Researcher: The target is a three-helix bundle dimerization domain-containing protein from Mycobacteriaceae.

Target sequence: MSVPQEERAQIDAVERRLMQKYAEFPHDHVAGAVQHAYARFNKSKLRDFVPLLVERRASQELAKSADHRALTRPGAPQQAPARWRFALSLTRR

Starting binder: QKEDDDDDDDDMSDDELAERALKRLKKRMSKRSIYRYLEKSVPSLRDDLANGDDDDDGDVDAEIYRIAKLLLRRVKKILAKK

The two are predicted to dock like this:
């Protein structure tokens, strides 16, 4: 049973990378998003893509949470000019 | 060229994801080994989708299948360039 310790290390790196990128979120929130995405791929046979797919899905979830926080926590709009930069880079609307 | 340097997007598109997956696989496997691996895996993924799971994880399986097809296409182009 060579459980892919390399896969776990890659997931751990995704968590650390997203925790730095989304530093405004608690680390357990970021880890939860990563774990949630990771669990979706538990039955997948092709594991080589899993960390990258996990990173993409977790990033999307965290980006939605940032928008949700802006909507549900009105105390963040002045400090959210960074959200407009991310939105412009992200969506190009 | 700088595909992800367009400043359009921090989200990984399917194309960017396939490119990064290729970079990671090339650290461990030759381009020909990657091609053989994907050539076997893509039909298996398609069969899994067609055999009908019950809807639960089809979205995830379809995502994996789509990325694997893009990666296979990319590797084929690289190998055919010679």
């Amino acid at each position: 049973m060579s459980v892919p310790q390399e896969e776990r290390a890659q997931i751990d790196a995704v968590e650390r990378r997203l925790m730095q990128k989304y530093a405004e979120f608690p680390h357990d929130h970021v880890a939860g998003a990563v774990q949630h995405a990771y669990a979706r791929f538990n039955k997948s046979k092709l594991r080589d893509f899993v960390p990258l797919l996990v990173e993409r899905r977790a990033s999307q979830e965290l980006a939605k949470s940032a928008d949700h926080r802006a909507l549900t926590r009105p105390g963040a709009p002045q400090q959210a000019p960074a959200r407009w930069r991310f939105a412009l880079s992200l969506t190009r609307r | 060229q700088k595909e992800d340097d367009d400043d359009d997007d921090d989200d990984m598109s399917d194309d960017e994801l396939a490119e990064r997956a290729l970079k990671r696989l090339k650290k461990r496997m030759s381009k020909r080994s990657i091609y053989r691996y994907l050539e076997k895996s893509v039909p298996s993924l398609r069969d899994d989708l067609a055999n009908g799971d019950d809807d639960d994880d089809g979205d995830v399986d379809a995502e994996i299948y789509r990325i694997a097809k893009l990666l296979l296409r990319r590797v084929k182009k690289i190998l055919a360039k010679k």

Modeller: All structures and outcomes here come from computation, not measurement, and real binding may differ.

Researcher: Evaluate A21->V/E63->K/I64->V/A68->D against the starting binder, our baseline. Binder A21 and A68 touch target F49, I64 meets target F41 and L46, and E63 rests on target L53 while forming salt bridges with R56 and R57.

Modeller: It probably underperforms the baseline by far. No reliable binding arrangement emerges. Plausibly, lysine repels the target's arginines and aspartate buries a charge beside its F49.

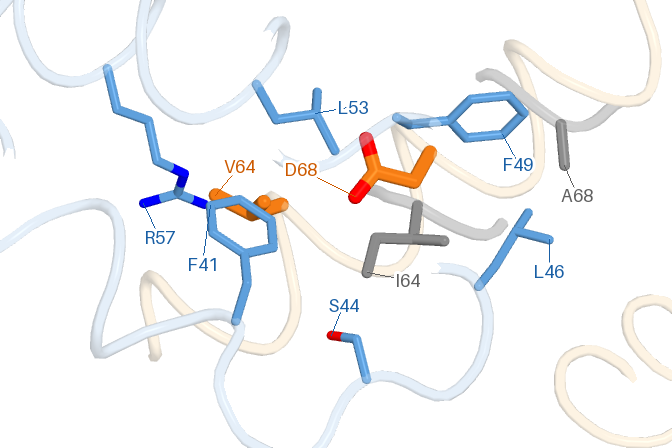
I64->V and A68->D overlaid on the earlier pose near target F41, L46 and F49, with old side chains gray, new ones orange and target residues blue. Each close-up shows one of several predicted models, with close polar atoms joined by dashes; the discussion ignores those that don't recur across predictions.

Researcher: Is D61->V/I64->V/L71->Y worth it? In the binder's third helix, D61 grazes target S44, I64 meets F41 and L46, and L71 touches F49.

Modeller: Probably not; binding is predicted to fall. Binder V61 loses touch with the target, while V64 and Y71 keep the same partners. The shorter valine at 64 may fill the hydrophobic patch less well, though it isn't tested alone.

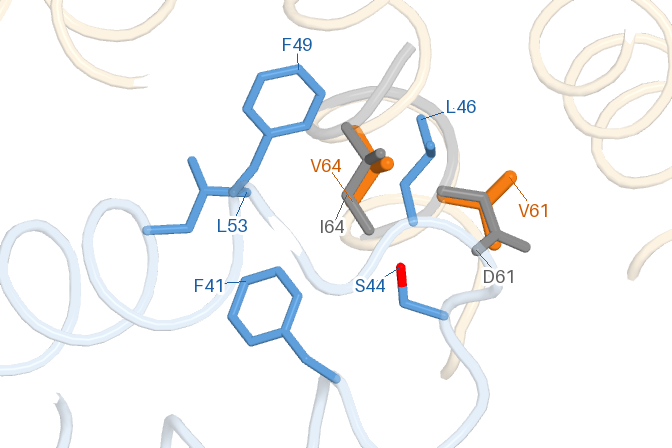
I64->V and D61->V with target F41, S44 and L46.

Researcher: Is D7->R/D11->T/R28->K a downgrade? Binder loop residues D7 and D11 make no lasting contact, and R28 brushes target E6.

Modeller: No, essentially a lateral move in the predictions, so the baseline stays. Binder R7 remains free, T11 reaches target R56 and Q60, and K28 pairs with target D48. These peripheral contacts apparently add little.

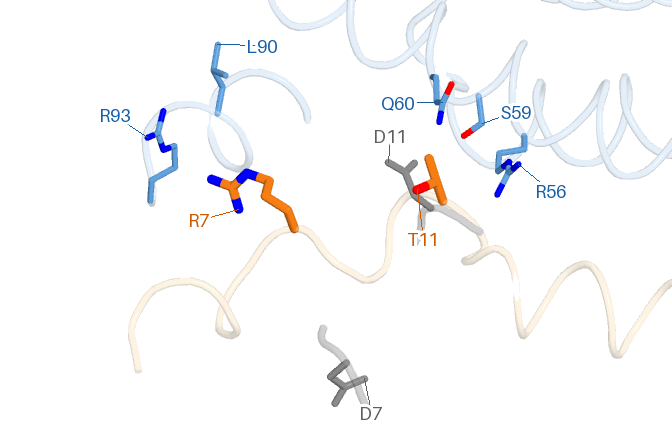
D11->T and D7->R with target R56, Q60 and R93.

Researcher: Is L25->M/Y37->K/K82->Q predicted to be an improvement? Binder L25 lies against target D48, Y37 hydrogen-bonds to D48 and touches L46, and K82 is a free terminus.

Modeller: Yes, a predicted improvement, and it becomes the baseline. Binder M25 stays against target D48, and Q82 remains free. K37 still touches target L46 and now forms a salt bridge with D48. That charge pairing may explain the gain, though the mutations arrive together.

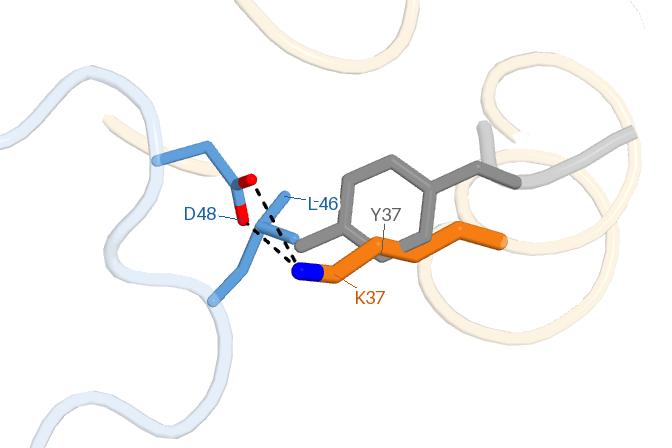
Y37->K with target L46 and D48.

Researcher: Could R28->M/L45->I/E63->Q/L71->I give a tighter hold? Binder R28 now pairs with target E6, L45 skims L46, E63 bridges R56 and R57, and L71 touches F49.

Modeller: No, a looser hold is expected. Binder I45 settles against target L46 and I71 keeps F49, but M28 hardly reaches E6, and Q63 retains only a hydrogen bond to R56. Binder D59 also loses its bridge to target R40. The lost charge pairs probably outweigh the added packing.

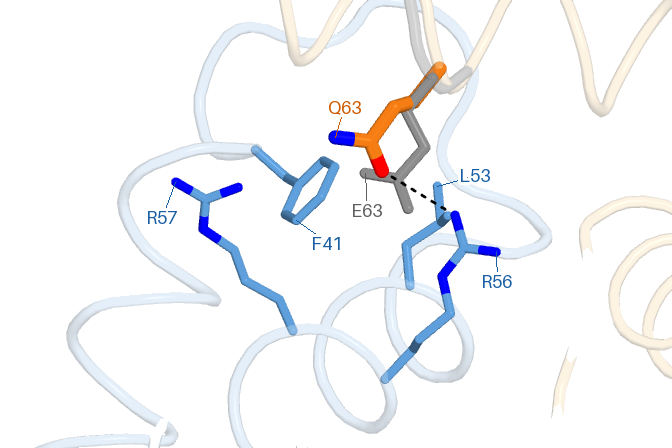
E63->Q with target L53, R56 and R57.

Researcher: How does L45->V/E63->Y/A68->G compare? Binder L45 skims target L46, A68 skims L46 and F49, and E63 pairs with R56 and R57.

Modeller: It probably falls far below the baseline. The binder finds no dependable placement. Tyrosine cannot supply the negative charge those arginines seem to need, and glycine may loosen the binder's third helix.

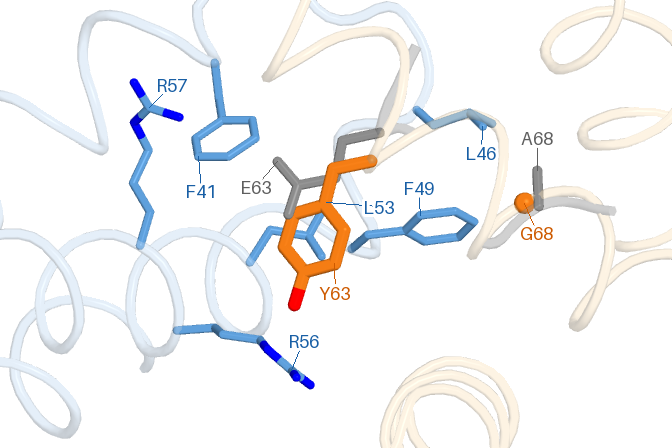
E63->Y and A68->G with target F49, R56 and R57.

Researcher: Is S41->W/D57->T/E63->I/I67->T worth making? Binder S41 touches target L46, D57 pairs with R40, E63 meets L53, R56 and R57, and I67 lies on F49.

Modeller: Probably not; weaker binding is predicted. Binder W41 spans target K45 and L46, T57 only grazes R40 and K43, and T67 keeps F49. I63 holds target L53 but loses the salt bridges. Binder D56 picks up target R40, so the uncompensated loss at 63 is the likelier cause.

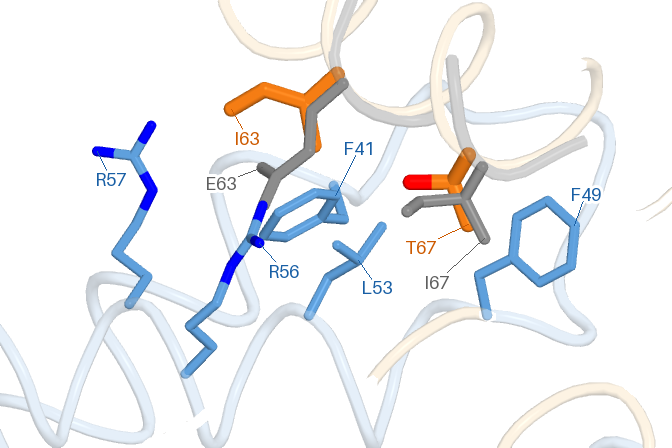
E63->I and I67->T with target F49, L53, R56 and R57.

Researcher: Would R20->F/M25->R/S41->M count as a downgrade? Binder R20 rests on target L52, M25 on D48 and S41 on L46.

Modeller: Yes, a large predicted downgrade. Each keeps its partner, with binder F20 adding target A87, R25 adding F49 and M41 adding K45. But the binder shifts, pulling its R24, K37 and E63 off target L52, L46 and L53, respectively. The new side chains may fit only by disturbing established packing.

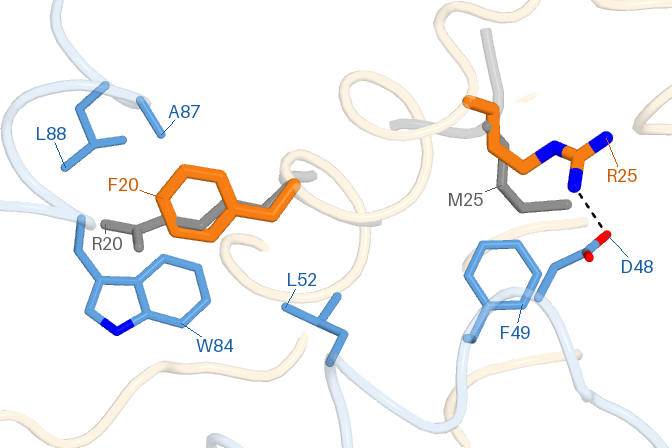
R20->F and M25->R with target D48, F49, L52 and A87, the old binder overlaid on the new pose.

Researcher: Is A21->T/S41->H/V60->A expected to improve on the baseline? Binder A21 touches target F49, S41 touches L46, and V60 sits against R40 and F41.

Modeller: Yes, a predicted improvement, and we carry it forward. Binder T21 meets both target D48 and F49, H41 keeps L46, and A60 keeps only F41. Binder M12 gains target L52, and L38 gains F49 as I64 leaves it. The helices may seat better, though no single mutation can be credited.

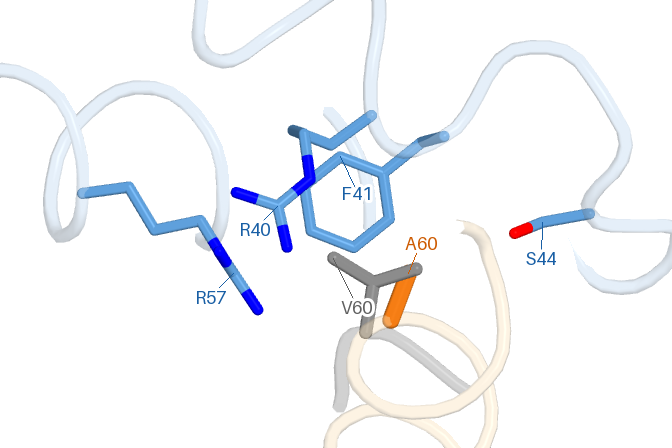
V60->A with target R40 and F41.

Researcher: Could D14->N/K40->R/I67->V tighten the hold? Binder D14 forms a salt bridge with target R56, K40 is uninvolved, and I67 touches target F49 and L53.

Modeller: Yes, a tighter hold is predicted, making this the baseline. Binder N14 hydrogen-bonds to target R56, R40 stays uninvolved, and V67 keeps only target F49. Binder R66 no longer sits close to target R56, so relief of like-charge repulsion may contribute.

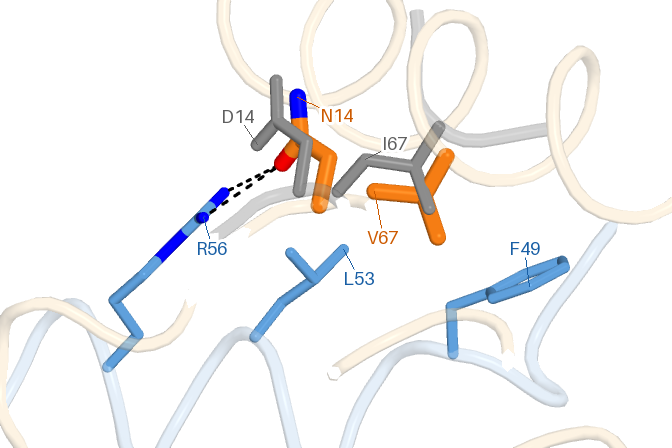
I67->V and D14->N with target F49, L53 and R56.

Researcher: Evaluate D55->S/D57->P/D59->Q. Binder D55 is in a free loop, D57 now pairs with target K43, and D59 with target R40 and R57.

Modeller: It probably matches the baseline, which stays. Binder S55 remains free, P57 leans on target K43, and Q59 just brushes R40. These salt bridges seem dispensable, perhaps because exposed charges are already well satisfied by water.

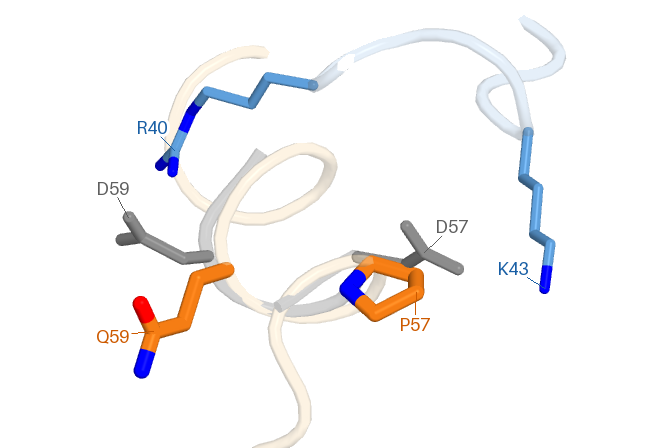
D59->Q and D57->P with target R40 and K43, the old binder overlaid on the new pose.

Researcher: What about D15->A/K31->P/N51->R/K81->A, is it worth it? None of these binder helix residues has a lasting target contact.

Modeller: Probably, yes. A gain in binding is predicted, and this becomes the baseline. The replacements also stay clear of the target, although binder L17 gains target F49. The contacts don't really explain the result; a steadier binder fold is one possibility.

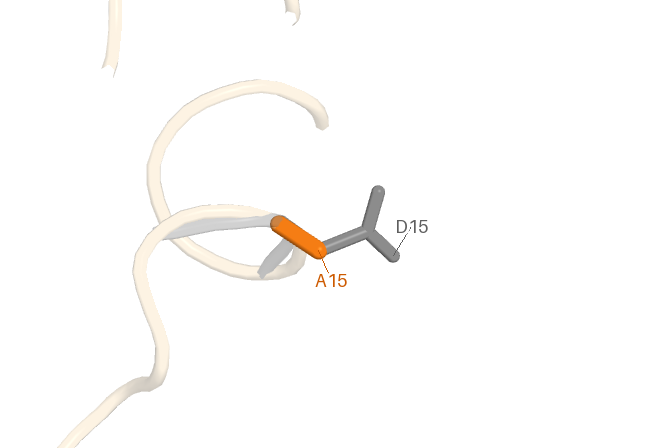
D15->A, with the old binder overlaid on the new pose and no target residue near enough to draw.

Researcher: Should R28->E/E63->D/I64->F be considered a downgrade? Binder R28 pairs with target E6, E63 with R56 and R57, and I64 nestles among F41, L46 and L53.

Modeller: Yes, a severe downgrade in the predictions. No trustworthy complex forms. Binder E28 would face a like charge, D63 may be too short for the target's arginines, and F64 may overfill its hydrophobic niche.

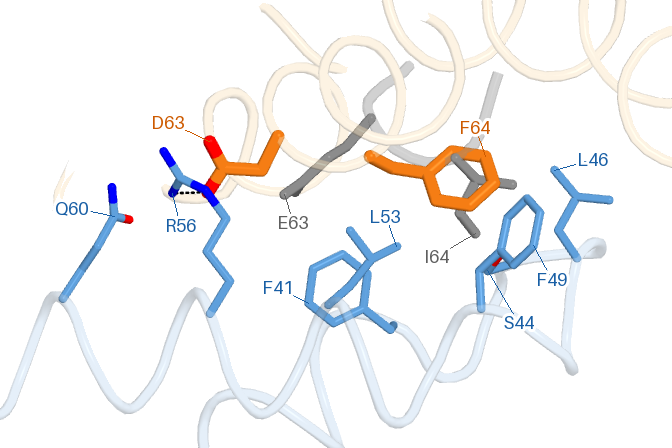
I64->F and E63->D with target F41, L46, L53 and R56.

Researcher: Is D6->Y/D8->N/R24->M predicted to be an improvement? Binder D6 and D8 are free loop residues, and R24 rests on target L52, near the like-charged R17.

Modeller: No, it is predicted to be roughly equal, so the baseline stands. Binder Y6 and N8 stay free, and M24 only skims target Q10. Binder R20 now approaches target R17, so the repulsion may simply have moved.

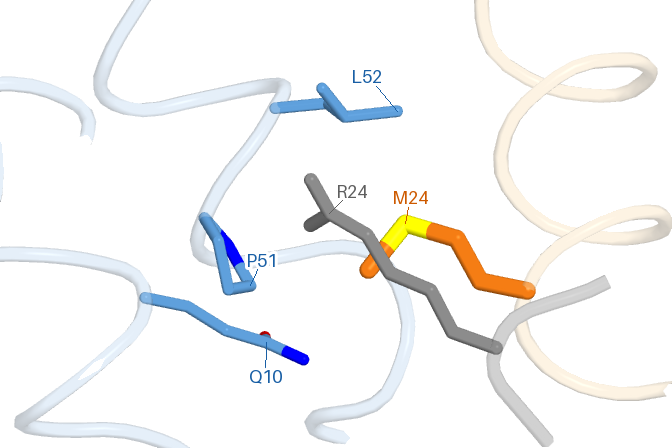
R24->M with target Q10, P51 and L52.

Researcher: Could A60->W/E63->L/I64->R strengthen the hold? Binder A60 touches target F41, E63 meets L53, R56 and R57, and I64 meets F41, L46 and L53.

Modeller: No, a much looser hold is expected. Binder W60 spreads over target F41, R56, R57 and Q60, L63 touches L53 and R56 without salt bridges, and R64 loses L46. The binder shifts, breaking hydrogen bonds from its D11 and M12 to target Q60 and R56. Extra bulk and a positive charge in the hydrophobic patch probably displace it.

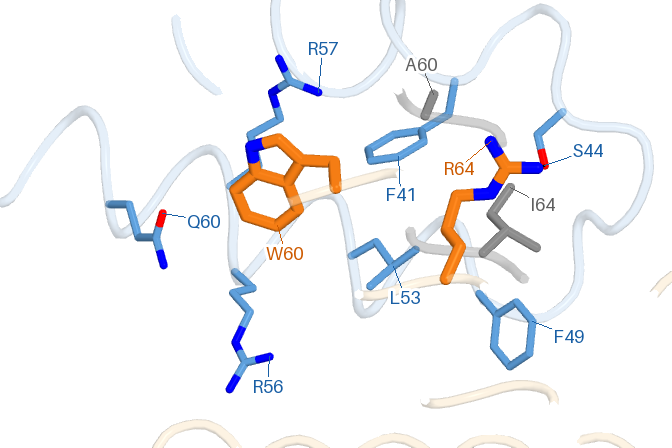
I64->R and A60->W with target F41, L53, R56 and R57.

Researcher: How does D11->W/N14->W/I64->L compare? Binder D11 hydrogen-bonds to target Q60, N14 to R56, and I64 sits among F41, L46 and L53.

Modeller: It probably underperforms the baseline badly. Binder W11 lies against target E55, R56 and S59, and W14 against L53 and R56, without the former hydrogen bonds. L64 trades target L46 for F49, while binder M12 and L17 lose target L52 and F49, respectively. The tryptophans may crowd the area around target R56, and leucine's different branching may fit poorly.

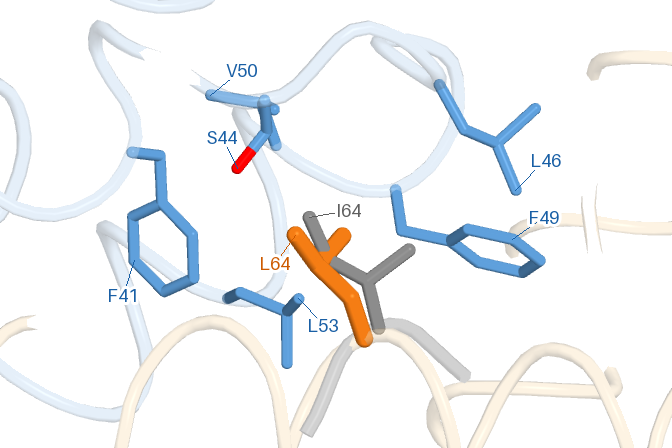
I64->L with target F41, L46, F49 and L53.

Researcher: Which design is best overall, and what does this target want?

Modeller: The best is the baseline reached with D15->A/K31->P/N51->R/K81->A, which also carries L25->M/Y37->K/K82->Q, A21->T/S41->H/V60->A and D14->N/K40->R/I67->V. It is predicted to bind far better than the start, with a confidently modelled interface.

Its sequence: QKEDDDDDDDDMSNAELAERTLKRMKKRMSPRSIYRKLERHVPSLRDDLARGDDDDDGDADAEIYRVAKLLLRRVKKILAAQ

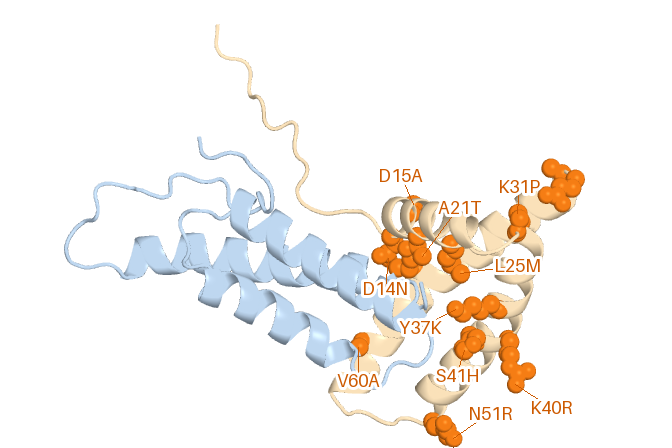
The final complex, with the target pale blue, the binder pale orange and side chains that differ from the start as orange spheres.

The predictions favor covering the target's hydrophobic F41, L46, F49, L52 and L53 with modestly sized side chains: binder M12, L17, T21, L38, A60, I64, V67, A68 and L71. They favor isoleucine at binder 64 and glutamate at 63, facing target R56 and R57. Every design changing either fares worse, although always alongside other mutations.

Around that core, they favor lysine at binder 37 for target D48, a positive side chain at 28, and small hydrogen-bonding residues at 11 and 14 for target Q60 and R56. The binder's acids at 57 and 59 look replaceable. The predictions argue against charges in the hydrophobic patch, bulky aromatics at binder 11, 14, 20 or 60, and added contacts that push the binder out of position.